User: Which surface of the target, the regulatory protein VirG from Alphaproteobacteria, does this 74-residue minibinder cover? Here are the two chains I'm starting from.
Target, VirG: MQNQNTDLDSPHIVIVDDEPAIRDVIRSCLELEGYRISEAGDGAQLFAIIDRGPVHLITLDLTLGREDGLAVAREIRARSDVPIIMVTGKGDPIDRIVGLEIGADDYIAKPFHVREVLARVRSVLRRQQGRGTPQADEQLGFAGWVLDCNRRELRSPDGRACPLTTTEYDLLEAFARHPNRVLTRDQIMDLVRGPDWNANDRAVDNQIGRLRRKMDGNGGDGGELIKSVRGVGYMFAATVSRQP
Starting binder: SPKKVVEEYEEEAKEAIRQYREAKRRGASEEEIRFLKREARYALLTFKLFFLGLPEEEQKEYHKKFLEYVELLD

Structure prediction before any mutation:
Amino acid sequence: MQNQNTDLDSPHIVIVDDEPAIRDVIRSCLELEGYRISEAGDGAQLFAIIDRGPVHLITLDLTLGREDGLAVAREIRARSDVPIIMVTGKGDPIDRIVGLEIGADDYIAKPFHVREVLARVRSVLRRQQGRGTPQADEQLGFAGWVLDCNRRELRSPDGRACPLTTTEYDLLEAFARHPNRVLTRDQIMDLVRGPDWNANDRAVDNQIGRLRRKMDGNGGDGGELIKSVRGVGYMFAATVSRQP
Amino acid sequence: SPKKVVEEYEEEAKEAIRQYREAKRRGASEEEIRFLKREARYALLTFKLFFLGLPEEEQKEYHKKFLEYVELLD
């Protein structure tokens, strides 16, 4: 019997895994965030759930006992564009192949930290909603630079625009909001995009290097502002103030 | 080793629980207490995910500890 109920407005996530203990852990962490959770031990149970009502995201284990999780993923995709996060086993050699063949929205390798699941679910659902939260008009100043958080623009001390890519902007904002604090590469990734970035520390280093060079080339001193702390991470060595 | 990794996450969960209980004792805001409780539950769930990867006979010790730690969160 159908009811109009505020609980029915929460995103509905289906966890597909043949191991009840693993499903329980994932369910527990997602329910803490207010999501509605259904569980399936195999593809047949999953499709029965899909037939009963809307599903906004599926977490799908590649190994479902004797059933091939890739075959299940292909069947889902044949029927809908519902987001799929693949969960892969330890030592599974097909992670890259899975991403290429199915166009899965994201993947998680076991064993995983539950916050990785949370971050990936939030990221996938946020992209589907397409919703931007309006920010208050805010400007952050540091060493003569001005970061306009509403326009996502950087101006040099001499007032000239310093164009940044989306990633470079996100990195700089993350640093400016945590000045004089050493941030590990994992912390930087969490602040910028959560687990959307591949777990590749060189990608973070490359992006920070590009940001530093842009600031150096536009009348500033990016190398003195974003300091490398060998073996640990990076620090934004500046006094940051909110500009009127 | 797998067991060493499990015990590292166990220590992480214990530290998160300690922080939560200290905040309650000092009368921190309800918002801070709620945040710390949630962080402790996430740390505990991560500890569980990792010990579920151990041989079944080794898991029993950690299942017992997990239940004891959950009770510390009310």
């Amino acid at each position: 019997m159908q009811n109009q109920n505020t609980d029915l407005d929460s995103p509905h996530i289906v966890i597909v895994d043949d191991e009840p203990a693993i499903r329980d852990v994932i369910r527990s962490c997602l329910e803490l965030e207010g999501y509605r959770i259904s569980e399936a031990g195999d593809g047949a149970q999953l499709f029965a759930i899909i037939d009963r009502g809307p599903v906004h995201l599926i977490t799908l284990d590649l190994t479902l006992g004797r059933e091939d999780g890739l075959a299940v993923a292909r069947e889902i995709r044949a029927r809908s564009d519902v987001p799929i996060i693949m969960v892969t086993g330890k030592g599974d050699p097909i992670d890259r192949i899975v991403g290429l063949e199915i166009g899965a929205d994201d993947y998680i390798a076991k064993p995983f930290h539950v916050r990785e699941v949370l971050a990936r679910v939030r990221s996938v659902l946020r992209r589907q909603q397409g919703r931007g939260t309006p920010q208050a008009d805010e400007q952050l100043g540091f060493a003569g630079w001005v970061l306009d958080c509403n326009r996502r623009e950087l101006r040099s001390p001499d007032g000239r625009a310093c164009p940044l890519t989306t990633t470079e902007y996100d990195l700089l904002e993350a640093f400016a909001r945590h000045p004089n604090r050493v941030l590990t590469r994992d912390q930087i990734m969490d602040l910028v995009r959560g687990p959307d970035w591949n777990a590749n520390d060189r990608a973070v280093d490359n992006q920070i290097g590009r940001l530093r060079r842009k600031m150096d080339g536009n009348g500033g001193d990016g190398g003195e502002l974003i300091k490398s702390v060998r073996g640990v991470g990076y620090m934004f060595a500046a006094t940051v103030s909110r500009q009127p | 080793s797998p067991k060493k990794v499990v015990e590292e996450y166990e220590e992480e969960a214990k530290e998160a629980i300690r922080q939560y209980r200290e905040a309650k004792r000092r009368g921190a805001s309800e918002e801070e207490i709620r945040f710390l409780k949630r962080e402790a539950r996430y740390a505990l769930l991560t500890f569980k995910l990792f010990f579920l990867g151990l041989p079944e006979e080794e898991q029993k010790e950690y299942h017992k500890k997990f239940l004891e730690y959950v009770e510390l969160l009310d």

Advisor: It covers a groove made by two of the target's helices and the loop leading into the second. One helix offers a greasy strip, A21, I22, V25, C29 and L32, edged by the acids D24 and E33. The loop, K110 to H113, adds P111 and F112, and the next helix brings V114 and L118 beside the basic R115 and R122. The binder answers almost entirely with its second helix: L45, L49, F50 and L52 pack on the greasy parts, while R38, E39 and K48 form salt bridges with the target's E33, R115 and D24. Every structure here, and every gain, loss or tie, is a computed estimate, not a measurement. By "the parent sequence" I mean the best design so far.

User: I'm curious about R41M + Y42L, two neighbours on helix 2. Does this variant leave the target bound more firmly than the parent sequence does?

Advisor: Yes, more firmly, by prediction, so both replacements carry forward. Y42 packs on the target's C29, L32, V114, R115 and L118 and hydrogen-bonds to E33. L42 gives up that bond and R115 but keeps the four greasy contacts. R41 packs on L32, and M41 only grazes it. A plausible reason is that nonpolar leucine suits this greasy patch, though the two replacements aren't separated.

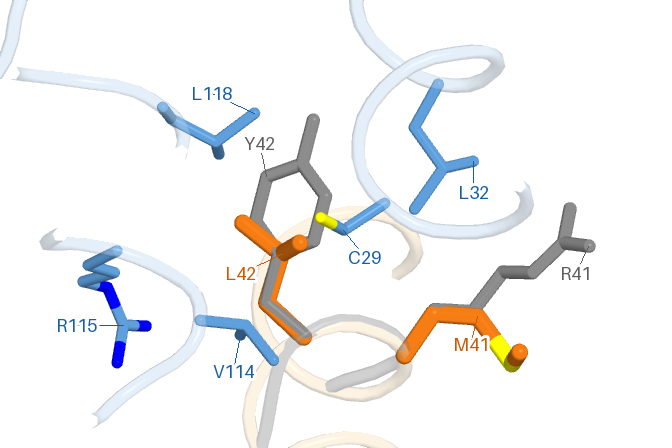
Close-up of Y42L and R41M, with the old side chains gray, the new ones orange and the target's C29, L32, V114, R115 and L118 blue. Dashes in these pictures mark polar contacts in a single prediction; some don't hold up in repeat predictions, and the text doesn't count them.

User: Is binding impaired by E32D + L45A, both on helix 2?

Advisor: Yes, badly impaired, according to the prediction, and the parent sequence stands. Residue 32 has no steady contact with the target before or after. L45 packs on the target's V25, S28 and C29; A45 reaches only V114, and neighbouring L42 loses L32. Alanine is probably too small to fill the space leucine occupies.

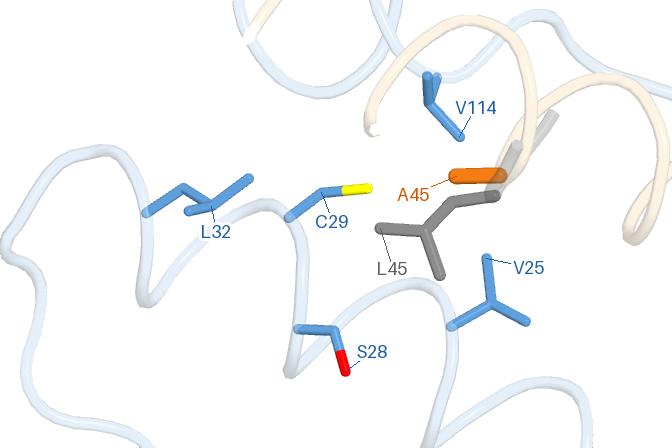
Close-up of L45A, with the target's V25, S28, C29, L32 and V114.

User: With respect to the target, does the P2A + L49Y variant bind more tightly than the parent sequence? One replacement is near the start of helix 1, the other on helix 2.

Advisor: Yes, it is predicted to bind more tightly, and both replacements carry forward. Residue 2 has no steady contact either way. L49 packs on the target's V25 and F112; Y49 trades V25 for I22 and P111 and keeps F112. L45 also picks up V114, while F50 loses F112. The larger, aromatic side chain may cover more of the loop.

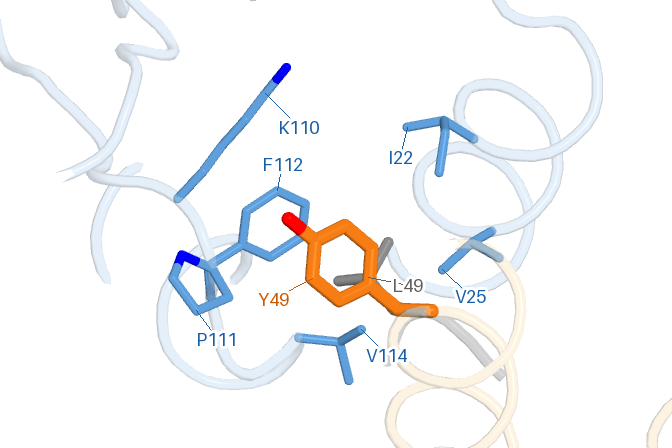
Close-up of L49Y, with the target's I22, V25, K110, P111, F112 and V114.

User: What about Y49F + L52A, further along the same helix? Is the target held more firmly than by the parent sequence?

Advisor: No, far less firmly, in the model's estimate, so neither is kept. In the parent sequence, Y49 packs on the target's I22, P111 and F112, and L52 on A21 and I22. The variant has no reliable predicted pose, so its contacts can't be compared. Cutting L52 down to alanine would be expected to cost greasy surface, but the blame can't be divided.

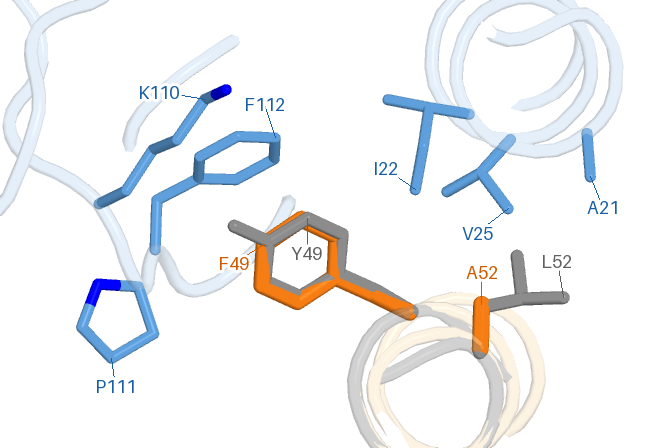
Close-up of Y49F and L52A, with the target's A21, I22, V25, K110, P111 and F112.

User: Is binding impaired by M41L + L42Y, which puts tyrosine back at position 42?

Advisor: Yes, the prediction is weaker binding, and the parent sequence is unchanged. L41 packs on the target's L32, as M41 does. Y42 regains C29 and the hydrogen bond to E33 but loses V114, which L42 touches. The bond evidently doesn't make up the difference, perhaps because a polar hydroxyl is a poor match for a mostly greasy patch.

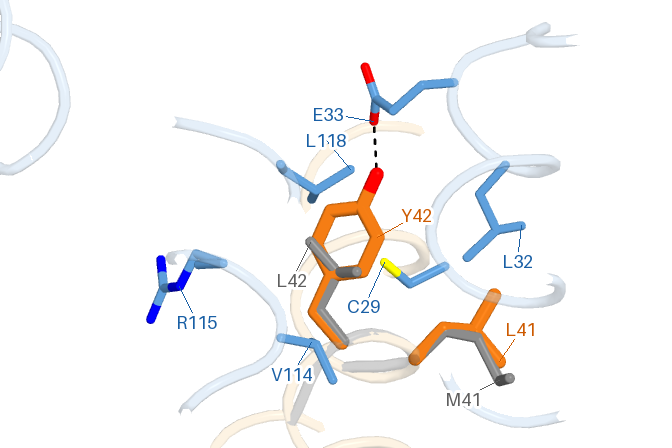
Close-up of L42Y and M41L, with the target's C29, L32, E33, V114, R115 and L118.

User: Does the L42Y + L52I variant bind the target more tightly than the parent sequence?

Advisor: No; binding is predicted to be weaker, and neither replacement is adopted. Y42 again hydrogen-bonds to the target's E33 and still packs on L32, V114 and L118, though it leaves R115. I52 keeps both of L52's contacts, A21 and I22. R38 even gains a hydrogen bond to the backbone of L32. The contacts alone don't explain the loss, but tyrosine at 42 again accompanies one.

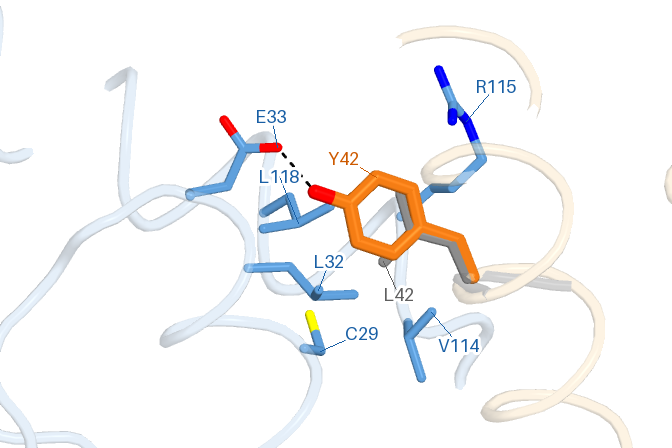
Close-up of L42Y, with the target's C29, L32, E33, V114, R115 and L118.

User: I'd appreciate your insight on L45V + L52P, two greasy positions on helix 2. Does the variant hold the target more firmly than the parent sequence?

Advisor: No, much less firmly, as predicted, and the parent sequence stays. There, L45 packs on the target's V25, S28, C29 and V114, and L52 on A21 and I22. The variant gives no dependable pose, so no new contacts can be read. Proline tends to break helices, which may be much of the trouble, but V45 is not cleared.

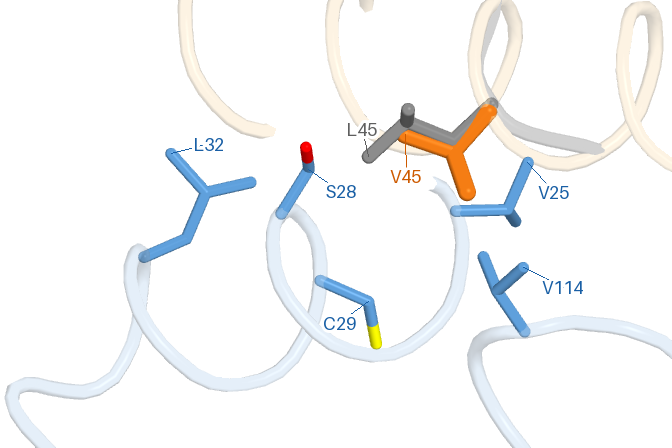
Close-up of L45V, with the target's V25, S28, C29, L32 and V114.

User: Is binding impaired by K48F + F50S?

Advisor: Yes, severely, in the prediction, so both are dropped. K48 forms a salt bridge with the target's D24 and packs on V25; F48 keeps only V25. F50 packs on P111, and S50 has no steady contact. Y49 gains V25, but L52 loses I22. Phenylalanine has no charge to offer D24, and serine is small and polar, so both changes plausibly hurt.

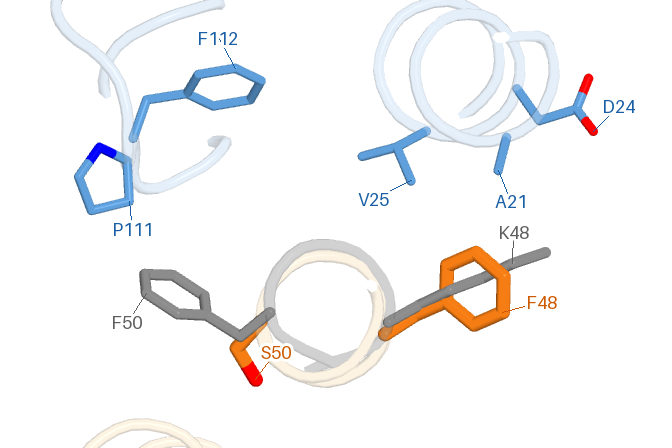
Close-up of K48F and F50S, with the target's A21, D24, V25, P111 and F112.

User: With respect to the target, does the Y9F + Y49F variant bind more tightly than the parent sequence? Each replacement removes only a hydroxyl, one on helix 1 and one on helix 2.

Advisor: No; weaker binding is predicted, and both tyrosines stay. F9 still packs on the target's H113, as Y9 does. F49 keeps I22, P111 and F112 and adds V25, while F50 gains F112. On contacts alone the variant looks no poorer, so the loss goes unexplained.

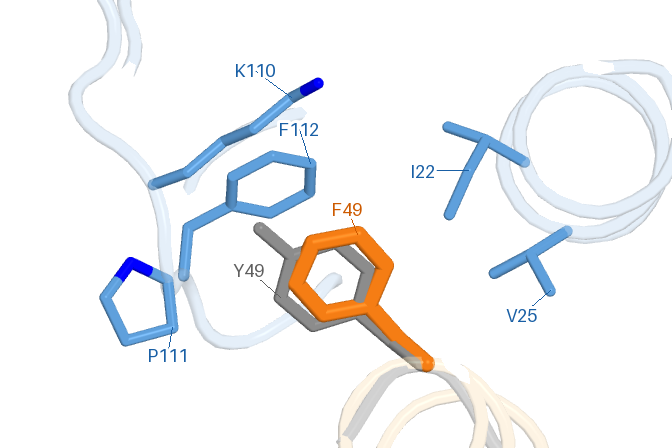
Close-up of Y49F, with the target's I22, V25, K110, P111 and F112.

User: Does L42I + Y49K grip the target more firmly than the parent sequence?

Advisor: No, far less firmly, by prediction, and nothing is carried forward. L42 packs on the target's L32, V114, R115 and L118, and Y49 on I22, P111 and F112. The variant's pose is too uncertain to show what replaces them. A charged lysine is an unlikely fit among I22, P111 and F112, though I42 may share the blame.

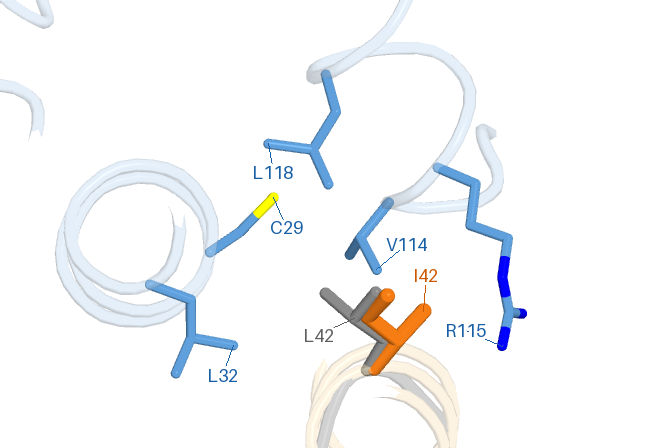
Close-up of L42I, with the target's C29, L32, V114, R115 and L118.

User: Is binding impaired by Y49M + L52W?

Advisor: No, it is predicted to be preserved, but without a gain the parent sequence remains. M49 keeps Y49's contacts with the target's I22, P111 and F112 and adds V25 and K110. W52 holds I22 but swaps A21 for E19. Farther off, E31 and F35 touch the target's M235, V182 and V232. One replacement may offset the other, but this variant can't show it.

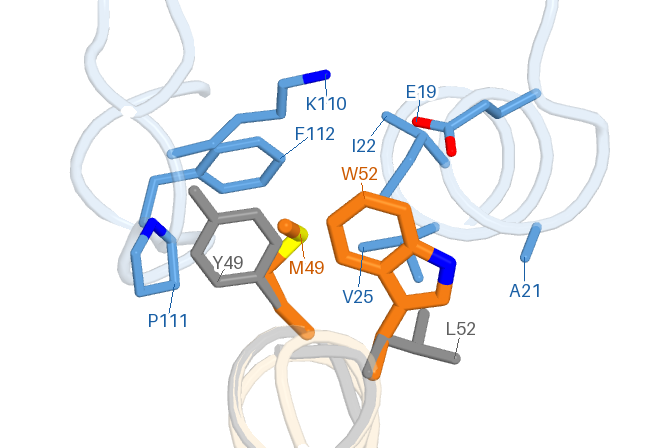
Close-up of Y49M and L52W, with the target's E19, A21, I22, V25, K110, P111 and F112.

User: Does the K48Y + F50L variant bind the target more tightly than the parent sequence?

Advisor: No; binding is predicted to be much weaker, so K48 and F50 remain. Y48 packs on the target's V25 but loses the salt bridge with D24. L50 only brushes P111, where F50 packs. Y49 gains V25 and F35 gains V232, yet L52 loses I22. The missing positive charge opposite D24 is a likely part of the cost.

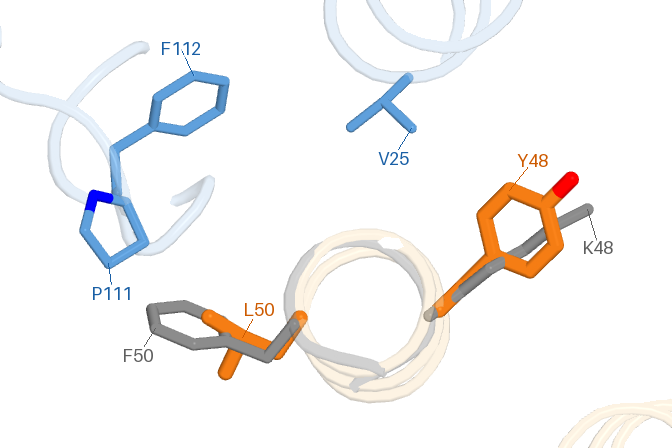
Close-up of K48Y and F50L, with the target's V25, P111 and F112.

User: I'm curious about F50Y + L52V. Is the target bound more firmly than by the parent sequence?

Advisor: No, less firmly, the prediction says, and the parent sequence holds. Y50 packs on the target's P111, just as F50 does. V52 keeps A21 but loses I22. Valine's shorter side chain probably covers less, although the added hydroxyl at 50 may matter too.

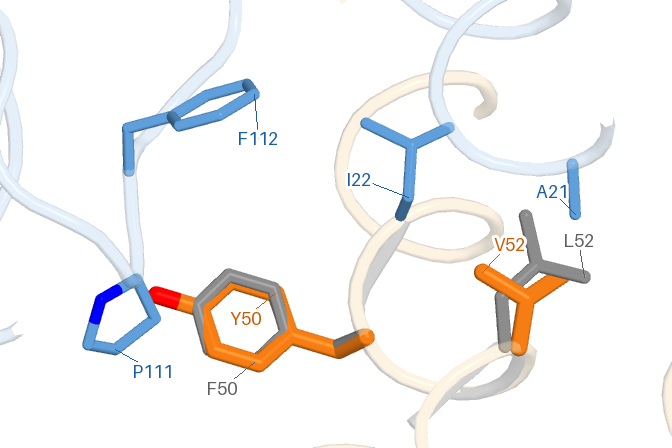
Close-up of L52V and F50Y, with the target's A21, I22, P111 and F112.

User: Is binding impaired by L36F + Y49M, both on helix 2?

Advisor: Not at all; it is predicted to improve, and both replacements carry forward. Residue 36 has no steady contact with the target before or after. M49 keeps I22, P111 and F112 and adds V25 and K110, and F50 gains F112. Methionine's long, nonpolar side chain plausibly suits this stretch, but F36's share is unknown.

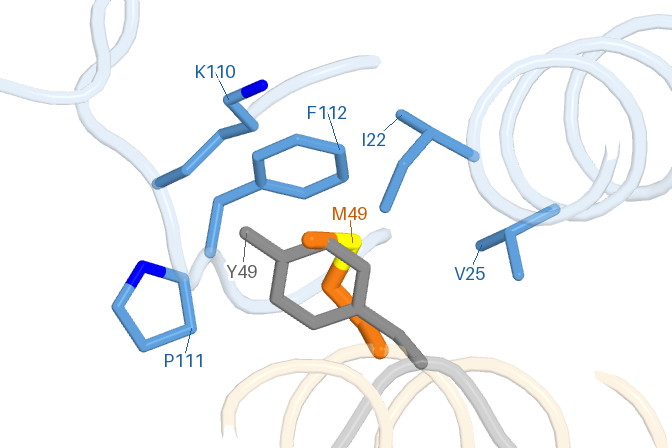
Close-up of Y49M, with the target's I22, V25, K110, P111 and F112.

User: With respect to the target, does the L45S + T46V variant bind more tightly than the parent sequence?

Advisor: No; far weaker binding is predicted, and both are rejected. L45 packs on the target's V25, S28, C29 and V114. T46 hydrogen-bonds to H113 and to the backbone of V114. The variant has no trustworthy pose, but the chemistry is unpromising: serine is small and polar, and valine's side chain cannot hydrogen-bond.

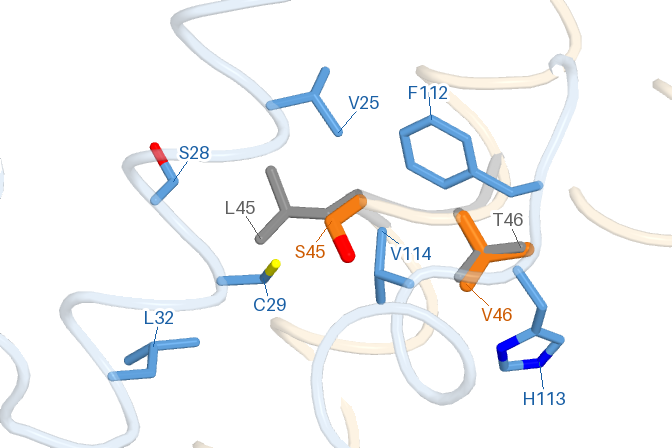
Close-up of L45S and T46V, with the target's V25, S28, C29, L32, F112, H113 and V114.

User: Does R38K + E71K, on helices 2 and 3, hold the target more firmly than the parent sequence?

Advisor: No, just as firmly, as far as the prediction can tell, so the parent sequence is kept. K38 retains R38's salt bridge with the target's E33 and no longer sits close to the like-charged R115 and R122. Residue 71 has no steady contact either way. Either basic side chain seems able to serve E33.

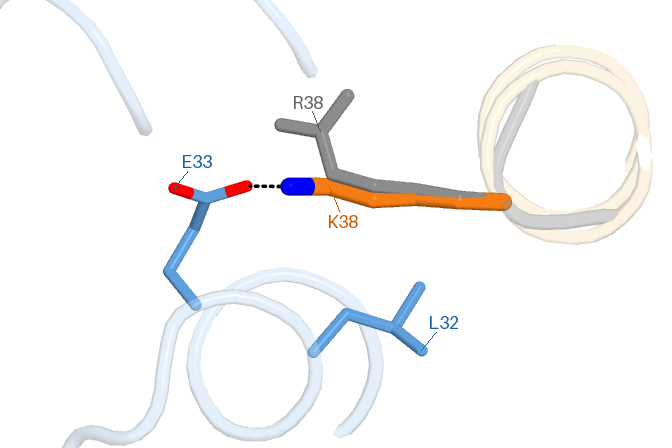
Close-up of R38K, with the target's L32 and E33.

User: Which sequence comes out best overall, and what does this target want from a binder?

Advisor: The best is the parent sequence as it now stands, with P2A, L36F, R41M, Y42L and L49M relative to the start, and it is predicted to bind far better than the starting binder.
Best design: SAKKVVEEYEEEAKEAIRQYREAKRRGASEEEIRFFKREAMLALLTFKMFFLGLPEEEQKEYHKKFLEYVELLD

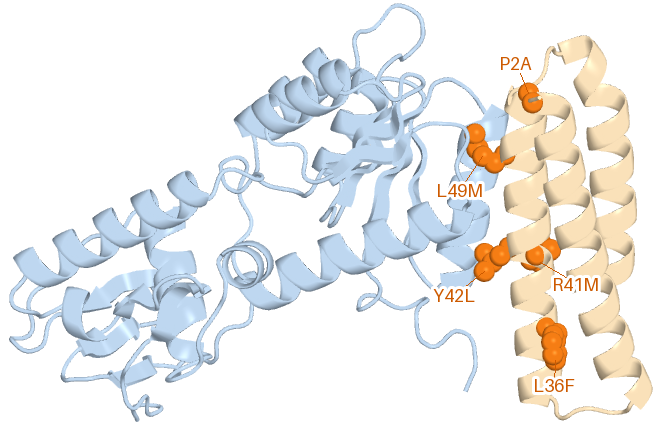
The whole complex, target pale blue and binder pale orange, with the side chains that differ from the start as orange spheres.

The predictions favor a greasy ridge along helix 2 with charges at its edges. Position 42 favors leucine against the target's C29, L32, V114 and L118; tyrosine does worse in both variants that restore it, despite bonding to E33. Position 45 also favors leucine: alanine, valine and serine all appear in much weaker variants, and alanine's partner there touches nothing. Position 49 favors a long or broad side chain over I22, P111 and F112, with methionine in the best design; lysine looks risky, and phenylalanine never appears in a gain. Phenylalanine at 50 and leucine at 52 are safest, since no replacement at either brings an improvement. At the edges, keep lysine at 48 for D24, a basic residue at 38 for E33, and probably threonine at 46 for H113 and V114. Avoid small or polar side chains in the greasy core, proline in the helix, and loss of the charge facing D24. Most replacements came in pairs, so these lessons are leanings, not proofs.